Side-chain replacements in an antibody Fv against an anti-sigma factor antagonist

The target was an anti-sigma factor antagonist from Actinomycetota, or possibly one domain of it.

Target sequence: MTLELKEAEYNSCLVISIFGEVDMGSSPQLRTKIIRSVNEGHVNLILDLTSVDFLDSAGLGTIIGALRRVRSQNGDLLLVCPEERIQSIFMLCDLDKVFKFYLTSNEAVDAYKGINSL

Starting Fv, with heavy chain (HC) and light chain (LC) each numbered sequentially: VH: QVQLKESGPGLVAPSQSLSITCTVSGFSLRYSTDHWVRQPPGKGLEWLGMMDLMGTAYYNSALKSRLSISKDNSKSQVFLKMNSLQTDDTAMYYCASRNFFDDWDEIYWGQGTSVTVSS VL: DIVMTQSPSSLAMSVGQKVTMNCKSSQSLSNDEYDVEFLAWYQQKPGQSPKLLIYFGSNRASGVPDRFIGSGSGTDFTLTISSVEAEDLADYFCQQEYKYPYTFGGGTKVEIK

Predicted starting complex, target first:
């Protein structure tokens, strides 16, 4: 299955919605999109994993690297991940302490506006 | 600063087992993929295997029956075990790590540890 | 397993000359849908560990000078040093990252006259 990426730009952040499988073969496409988005000035990102069917080590590594890249620019990366199966991959690797998880993209967008923030 | 240091036995008799420890500092092994590579004297590099972020190990096809890779994230250590050594297993043994939460387009190498298999 | 073949096995060049070395894989390393080549180049200076120069066929790793240029696709890849410097004395290895087990080429030794 081909990886598809869709984006929605907000005043406070960029949402990248990911469809399909994020694995060794497809993760370079996601990496390229993130690098370009950051170079264009988008340092507050949301990766929406709602429609991700599969996530392996290479895909996970790309998402970890994306967080590091935006943080180096004083930004952040939030995850929309309602599916417990996909979220459990992050938990097994002890990444629940590293990433902020949301059920919907609206909640994640609101976190950047400060409406739902800590 | 990132450092990888291999520690091994130096000299091993034929048919015995090799155990090498790679001690990592400067990043967490939770965010890394970890590889073992060897280089016989005067020759090229041979990939031995790796362990991915999810704990799955992959091995060189010709050697996989003799290899075992493991890691202990809490000790920041990666381990290589190789059984049934022969003289042609004499090589410099390297560990290498890609840490995705540090510099995702960089792979760090240890200095290597020399292993000689001789009777 | 994917066999990686490098040529030439060695060469000697004067400072300022262009160095070209080749790497051929036994099968394609391309993901045509994403325009990605799963090929890396490593530099190994005498007595040192390997150092990543190029990843995904043509991308320079952090801190690698512009004179190092990776090119090629499919099964045929080239590393070019546009103007060689004395510090470029090293062995150069290609490695495929298309599928496990990863495999290296036999290397090209670059000497400076």
């Amino acid at each position: 299955m081909t990886l598809e990426l869709k984006e929605a730009e907000y005043n406070s952040c960029l949402v990248i919605s990911i469809f399909g499988e994020v694995d060794m073969g497809s993760s370079p496409q996601l990496r390229t999109k993130i690098i370009r988005s950051v170079n264009e000035g988008h340092v507050n990102l949301i990766l929406d994993l709602t429609s991700v069917d599969f996530l392996d080590s290479a895909g996970l590594g790309t998402i970890i690297g994306a967080l590091r890249r935006v943080r180096s620019q004083n930004g952040d990366l939030l995850l929309v991940c309602p599916e417990e199966r996909i979220q459990s991959i992050f938990m097994l690797c002890d990444l629940d302490k590293v990433f902020k998880f949301y059920l919907t993209s609206n909640e994640a967008v609101d976190a950047y506006k400060g409406i739902n923030s800590l | 600063q990132v450092q990888l240091k291999e520690s091994g036995p130096g000299l091993v008799a034929p048919s015995q087992s090799l155990s090498i420890t790679c001690t990592v500092s400067g990043f967490s092994l939770r965010y890394s993929t970890d590889h073992w590579v060897r280089q016989p004297p005067g020759k090229g590099l041979e990939w031995l295997g790796m362990m991915d972020l999810m704990g799955t190990a992959y091995y060189n096809s010709a050697l996989k029956s003799r290899l075992s890779i493991s890691k202990d994230n809490s000790k920041s250590q990666v381990f290589l075990k190789m059984n049934s050594l022969q003289t042609d297993d004499t090589a410099m043994y390297y560990c290498a790590s890609r840490n995705f939460f540090d510099d995702w387009d960089e792979i760090y190498w240890g200095q290597g540890t020399s292993v000689t298999v001789s009777s | 397993d994917i066999v990686m073949t490098q040529s030439p096995s060695s060469l000697a060049m004067s400072v300022g000359q262009k160095v070209t070395m080749n790497c051929k894989s036994s099968q394609s390393l391309s993901n045509d849908e994403y325009d990605v080549e799963f090929l890396a180049w490593y530099q190994q200076k005498p007595g040192q560990s390997p150092k990543l120069l190029i990843y995904f066929g043509s991308n320079r790793a952090s801190g690698v000078p512009d004179r190092f240029i990776g090119s090629g696709s499919g099964t045929d890849f080239t590393l070019t040093i546009s103007s060689v410097e004395a510090e470029d004395l090293a062995d150069y290895f290609c490695q495929q990252e298309y599928k496990y087990p990863y495999t290296f080429g036999g290397g090209t030794k670059v000497e400076i006259k």

All structures and effects on binding were computed rather than measured, so they may be mistaken.

The first design carried HC D102N. The original aspartate, in CDR-H3, made a hydrogen bond through its backbone to target R68. The replacement was predicted to impair binding greatly, and the starting Fv remained the current lead. The asparagine held no lasting contact with the target. Removing a negative charge near an arginine may have contributed, but a backbone bond does not require aspartate, so a shift in the loop was also plausible.

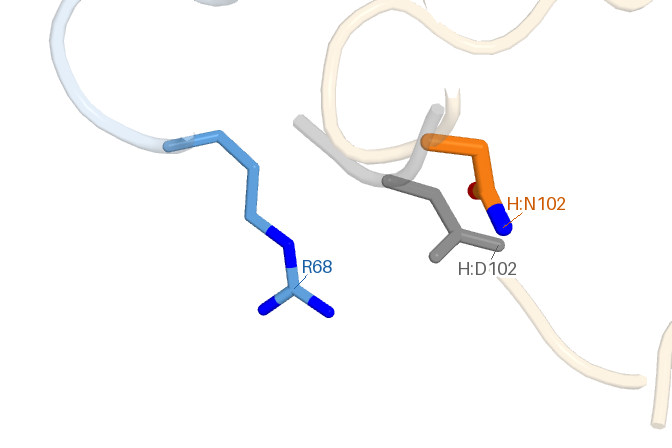
HC D102N beside target R68, with the old side chain in gray, the new one in orange and the target residue in blue. The close-ups each come from a single predicted structure, whose polar contacts are dashed; a bond that most other predictions lack is treated as absent in the text.

Next came LC F56Y + LC Y100F. The CDR-L2 phenylalanine had rested against target P28, and the CDR-L3 tyrosine against target M24. This pair was expected to hurt binding and was dropped. LC Y56 still met P28, whereas LC F100 lost its hold on M24. Elsewhere, HC W104 gained target I34 and HC Y31 lost target V98. The contacts pointed toward position 100, although neither replacement was tested alone.

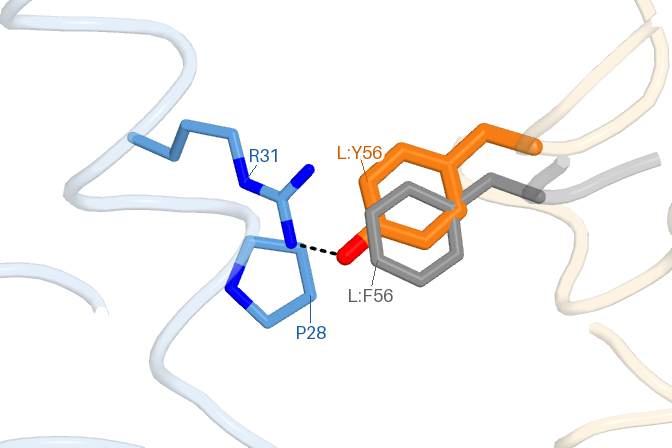
LC F56Y with target P28 and R31.

HC D102V + LC N31Y replaced the aspartate bonded to target R68 and a CDR-L1 asparagine that hydrogen-bonded to the backbone of target G25. Together they were predicted to improve binding, and this design became the current lead. The valine only grazed R68, while the tyrosine lay against G25. Glycine leaves the backbone exposed, which may suit a flat ring, but the gain could not be assigned to either replacement. A negative charge at HC 102 was evidently dispensable in this combination.

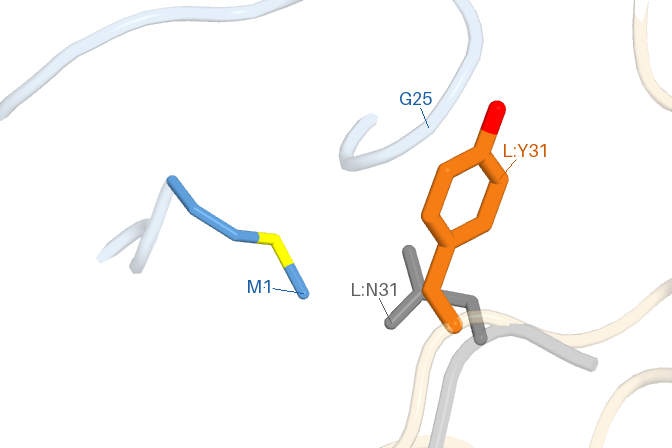
LC N31Y with target M1 and G25.

On that background, HC F101V changed a CDR-H3 phenylalanine that contacted target I64, L67 and R68 and made a backbone hydrogen bond to R68. Predicted binding suffered badly, and the current lead stood. The complex could not be modelled reliably, leaving the new contacts unknown. Valine is hydrophobic too, but was probably too short to cover the stretch of helix that the ring had spanned.

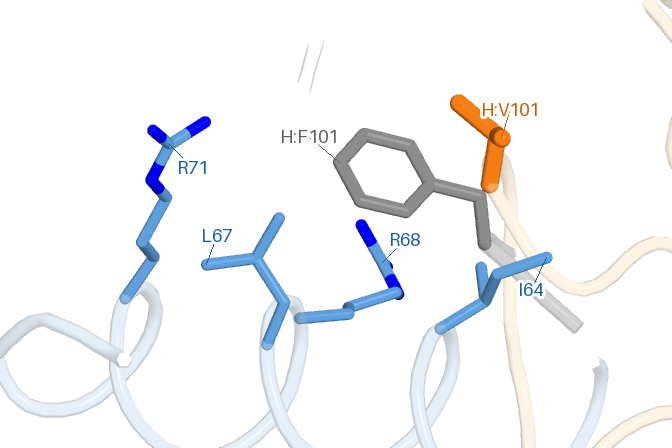
HC F101V among target I64, L67, R68 and R71.

HC W104Y + LC Y31F exchanged one aromatic residue for another at two sites. The CDR-H3 tryptophan had touched target R31, I35, T62, G65 and A66, and the tyrosine target G25. The combination was expected to hurt binding severely and was discarded. No trustworthy arrangement of the complex emerged. A smaller ring may have failed to bridge the two helices as tryptophan did, though the hydroxyl lost from LC 31 could also have mattered.

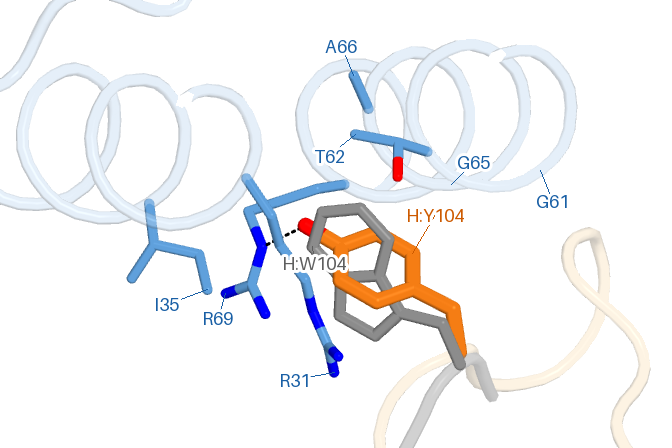
HC W104Y with target residues including R31, I35, T62, G65 and A66.

LC F38L altered a CDR-L1 phenylalanine that sat against target P28. It was predicted to impair binding and was not kept. Leucine made no consistent contact with the target. Aromatic faces often stack well on proline, and the branched side chain probably lacked the reach or shape to do the same.

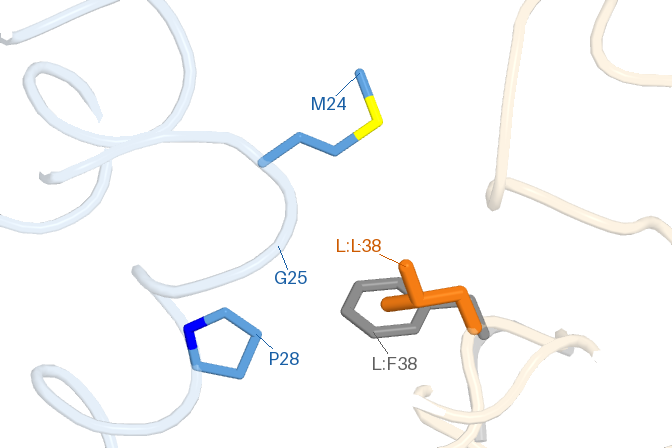
LC F38L near target M24, G25 and P28.

In LC V36I + LC Y55G, the CDR-L1 valine had contacted target P28, while the framework tyrosine had only brushed target R31. A large loss of binding was predicted, so the current lead was retained. The modelled placement was too uncertain to give contacts. Isoleucine might have crowded P28, or glycine might have removed support for the neighboring loops, and this design could not separate the two.

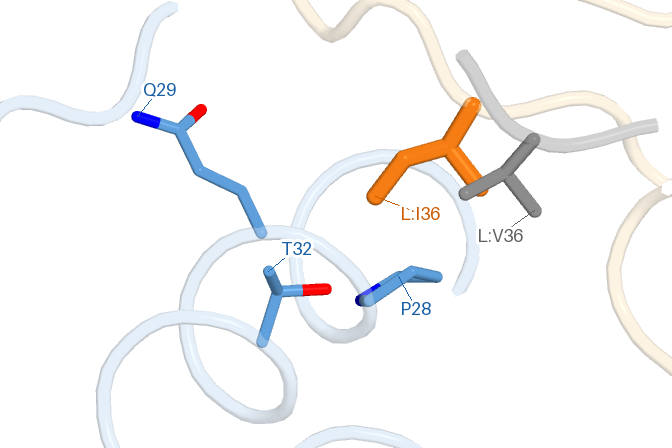
LC V36I with target P28, Q29 and T32.

HC W104K put lysine in place of the tryptophan lying between target R31 and I35 on one helix and T62, G65 and A66 on another. This was expected to hurt binding greatly and was set aside. The Fv had no dependable position on the target. Lysine likely suffered both from lacking a broad ring and from bringing positive charge close to target R31.

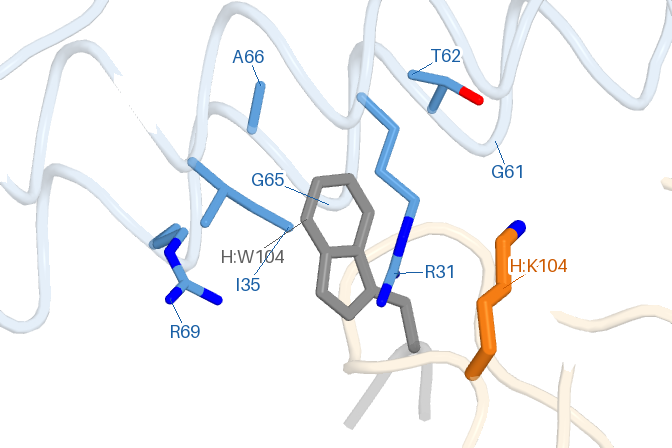
HC W104K laid onto the current lead's pose, with target residues including R31, I35, G65 and R69.

The design HC L53W enlarged a CDR-H2 leucine that touched target S57 and L60 and hydrogen-bonded to S57 through its backbone. Binding was predicted to be strongly impaired, and leucine stayed. No reliable complex was obtained. Tryptophan may have been too bulky for a place where the loop's backbone came so close to the target helix.

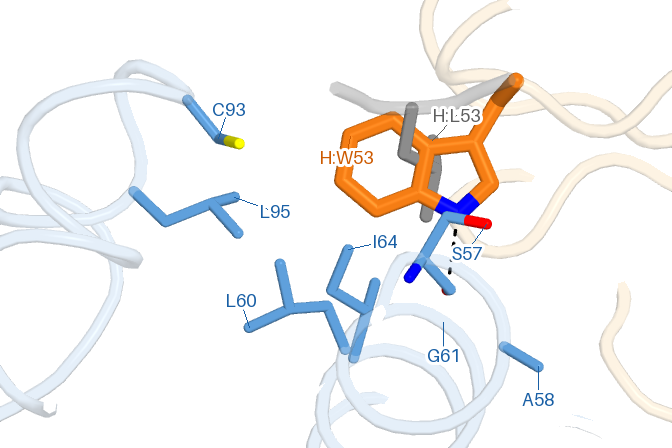
HC L53W with target residues including S57, L60, I64 and L95.

HC F101K + LC Y98V changed the phenylalanine against target I64, L67 and R68, along with a CDR-L3 tyrosine in marginal contact with target M24. The pair was expected to hurt binding by a wide margin and was dropped. Its contacts could not be established. A positive charge beside hydrophobic residues and an arginine seemed a poor match, and the earlier valine result also suggested a need for the ring, but the LC replacement may have shared the blame.

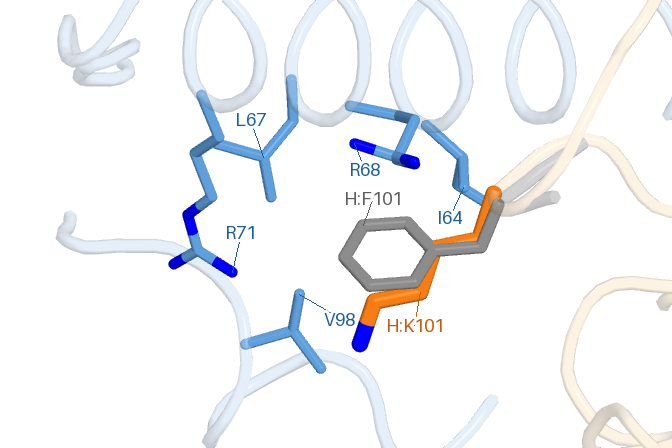
HC F101K laid onto the current lead's pose, with target I64, L67, R68, R71 and V98.

LC Y31T + LC Y34R replaced two CDR-L1 tyrosines. The first had covered target G25, and the second had contacted target G25, S26 and Q29, with a hydrogen bond to Q29. Predicted binding was essentially unchanged, and the current lead was kept. Threonine only skimmed G25, arginine lightly met target P28, and HC F101 no longer leaned on target R68. The thinner contacts did not explain the neutral outcome.

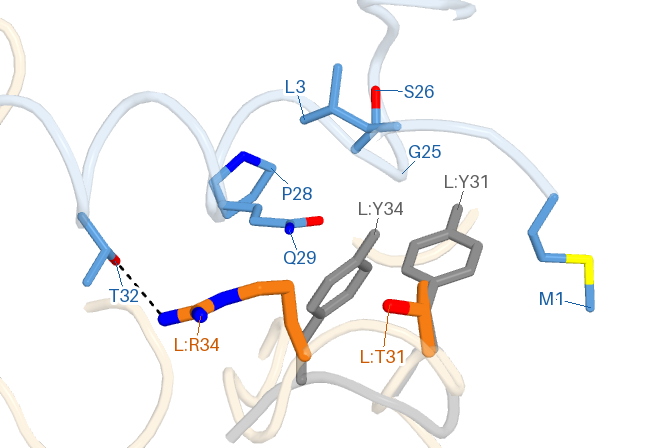
LC Y31T + LC Y34R with target residues including G25, S26, P28 and Q29.

In HC Y31W + HC F100Q, the CDR-H1 tyrosine had rested on target I64, L95 and V98, and the CDR-H3 phenylalanine on target G61 and I64. These replacements were predicted to impair binding severely, and neither was carried forward. The binding geometry was left unresolved. Extra bulk at one site, a polar amide at the other, or both may have spoiled the hydrophobic fit around I64.

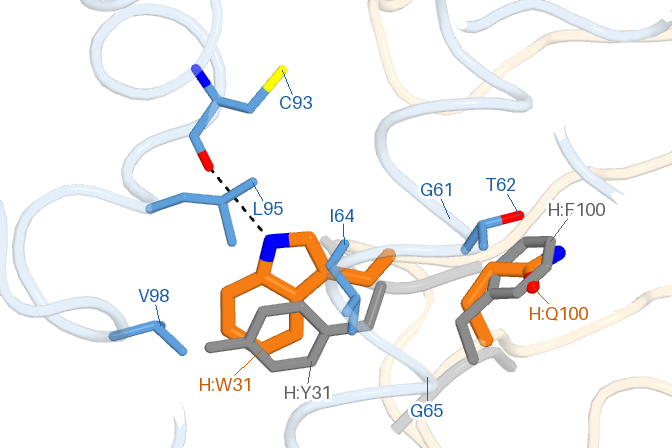
HC Y31W + HC F100Q with target residues including G61, I64, L95 and V98.

HC W104Q returned to the tryptophan spanning target R31, I35, T62, G65 and A66. Glutamine was expected to hurt binding, so tryptophan remained. The new side chain made only glancing contacts with target R31, G61, T62, G65 and R69. HC Y31 also lost target I64 and V98, while HC F101 traded its packing against target R68 for V98. This suggested that the large ring helped to seat the other HC residues as well as filling its own site.

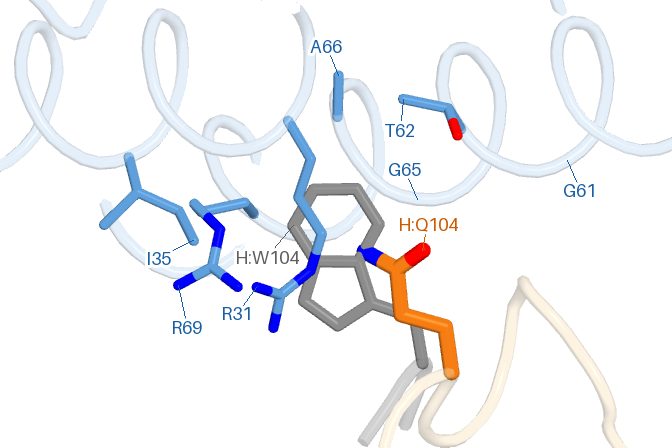
HC W104Q with target residues including R31, G61, T62, G65 and R69.

LC E33K reversed the charge of a CDR-L1 glutamate that had just reached target T2. The replacement was expected to help binding, and the design became the current lead. Lysine formed a hydrogen bond to T2, near the start of the target chain. Its longer, flexible side chain may have turned a passing contact into a useful one, though the change in charge could also have contributed.

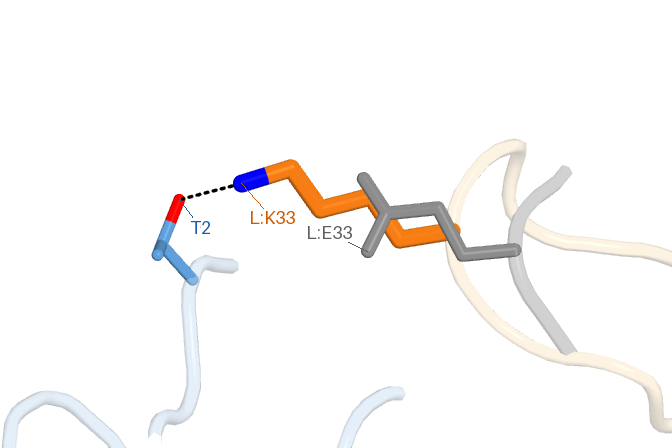
LC E33K beside target T2.

HC V102Y was made on this new lead, in which the valine's backbone hydrogen-bonded to target R68. Tyrosine was predicted to impair binding and was not adopted. The same backbone bond persisted, so the contacts gave no explanation. Taken with the asparagine result, this hinted that the side chain here acted through the shape of the loop.

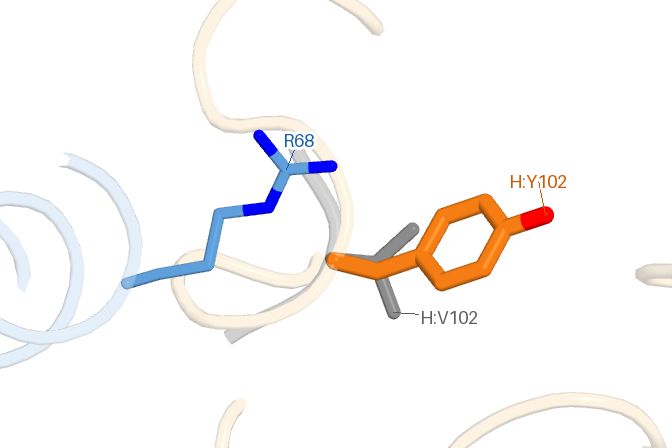
HC V102Y beside target R68.

The best design overall carried HC D102V + LC N31Y + LC E33K. It was predicted to bind far better than the starting Fv, and its interface was modelled with confidence.

Final sequence: VH: QVQLKESGPGLVAPSQSLSITCTVSGFSLRYSTDHWVRQPPGKGLEWLGMMDLMGTAYYNSALKSRLSISKDNSKSQVFLKMNSLQTDDTAMYYCASRNFFVDWDEIYWGQGTSVTVSS VL: DIVMTQSPSSLAMSVGQKVTMNCKSSQSLSYDKYDVEFLAWYQQKPGQSPKLLIYFGSNRASGVPDRFIGSGSGTDFTLTISSVEAEDLADYFCQQEYKYPYTFGGGTKVEIK

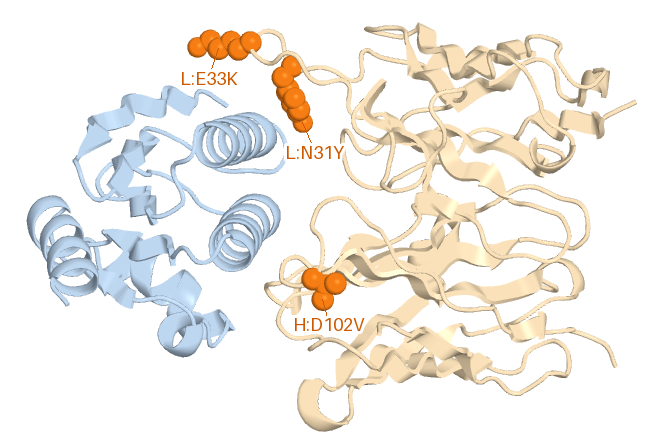
The whole final complex, with the target in pale blue, the Fv in pale orange and the side chains of HC V102, LC Y31 and LC K33 as orange spheres.

The predictions favored large aromatic side chains in CDR-H3 against the target's helices. The clearest cases were HC F101, on target I64, L67 and R68, and HC W104, bridging from target R31 and I35 to T62, G65 and A66. HC Y31 and HC F100 completed the cover around target I64, though they were only tested together. Leucine was preferred to tryptophan at HC 53, beside target S57 and L60, and valine to tyrosine at HC 102, whose backbone bonded to target R68. In the final model, HC D105 also formed a salt bridge with target R31, but its importance was untested.

On the LC side, the predictions favored the ring of F38 against target P28 and a lysine at position 33 within reach of target T2. LC Y31 and LC Y34 appeared more forgiving, since they could be replaced together with little predicted change. The changes to avoid were shrinking the rings at HC 101, HC 104 or LC 38, putting charged or polar side chains in place of the CDR-H3 aromatics, and adding bulk at HC 53.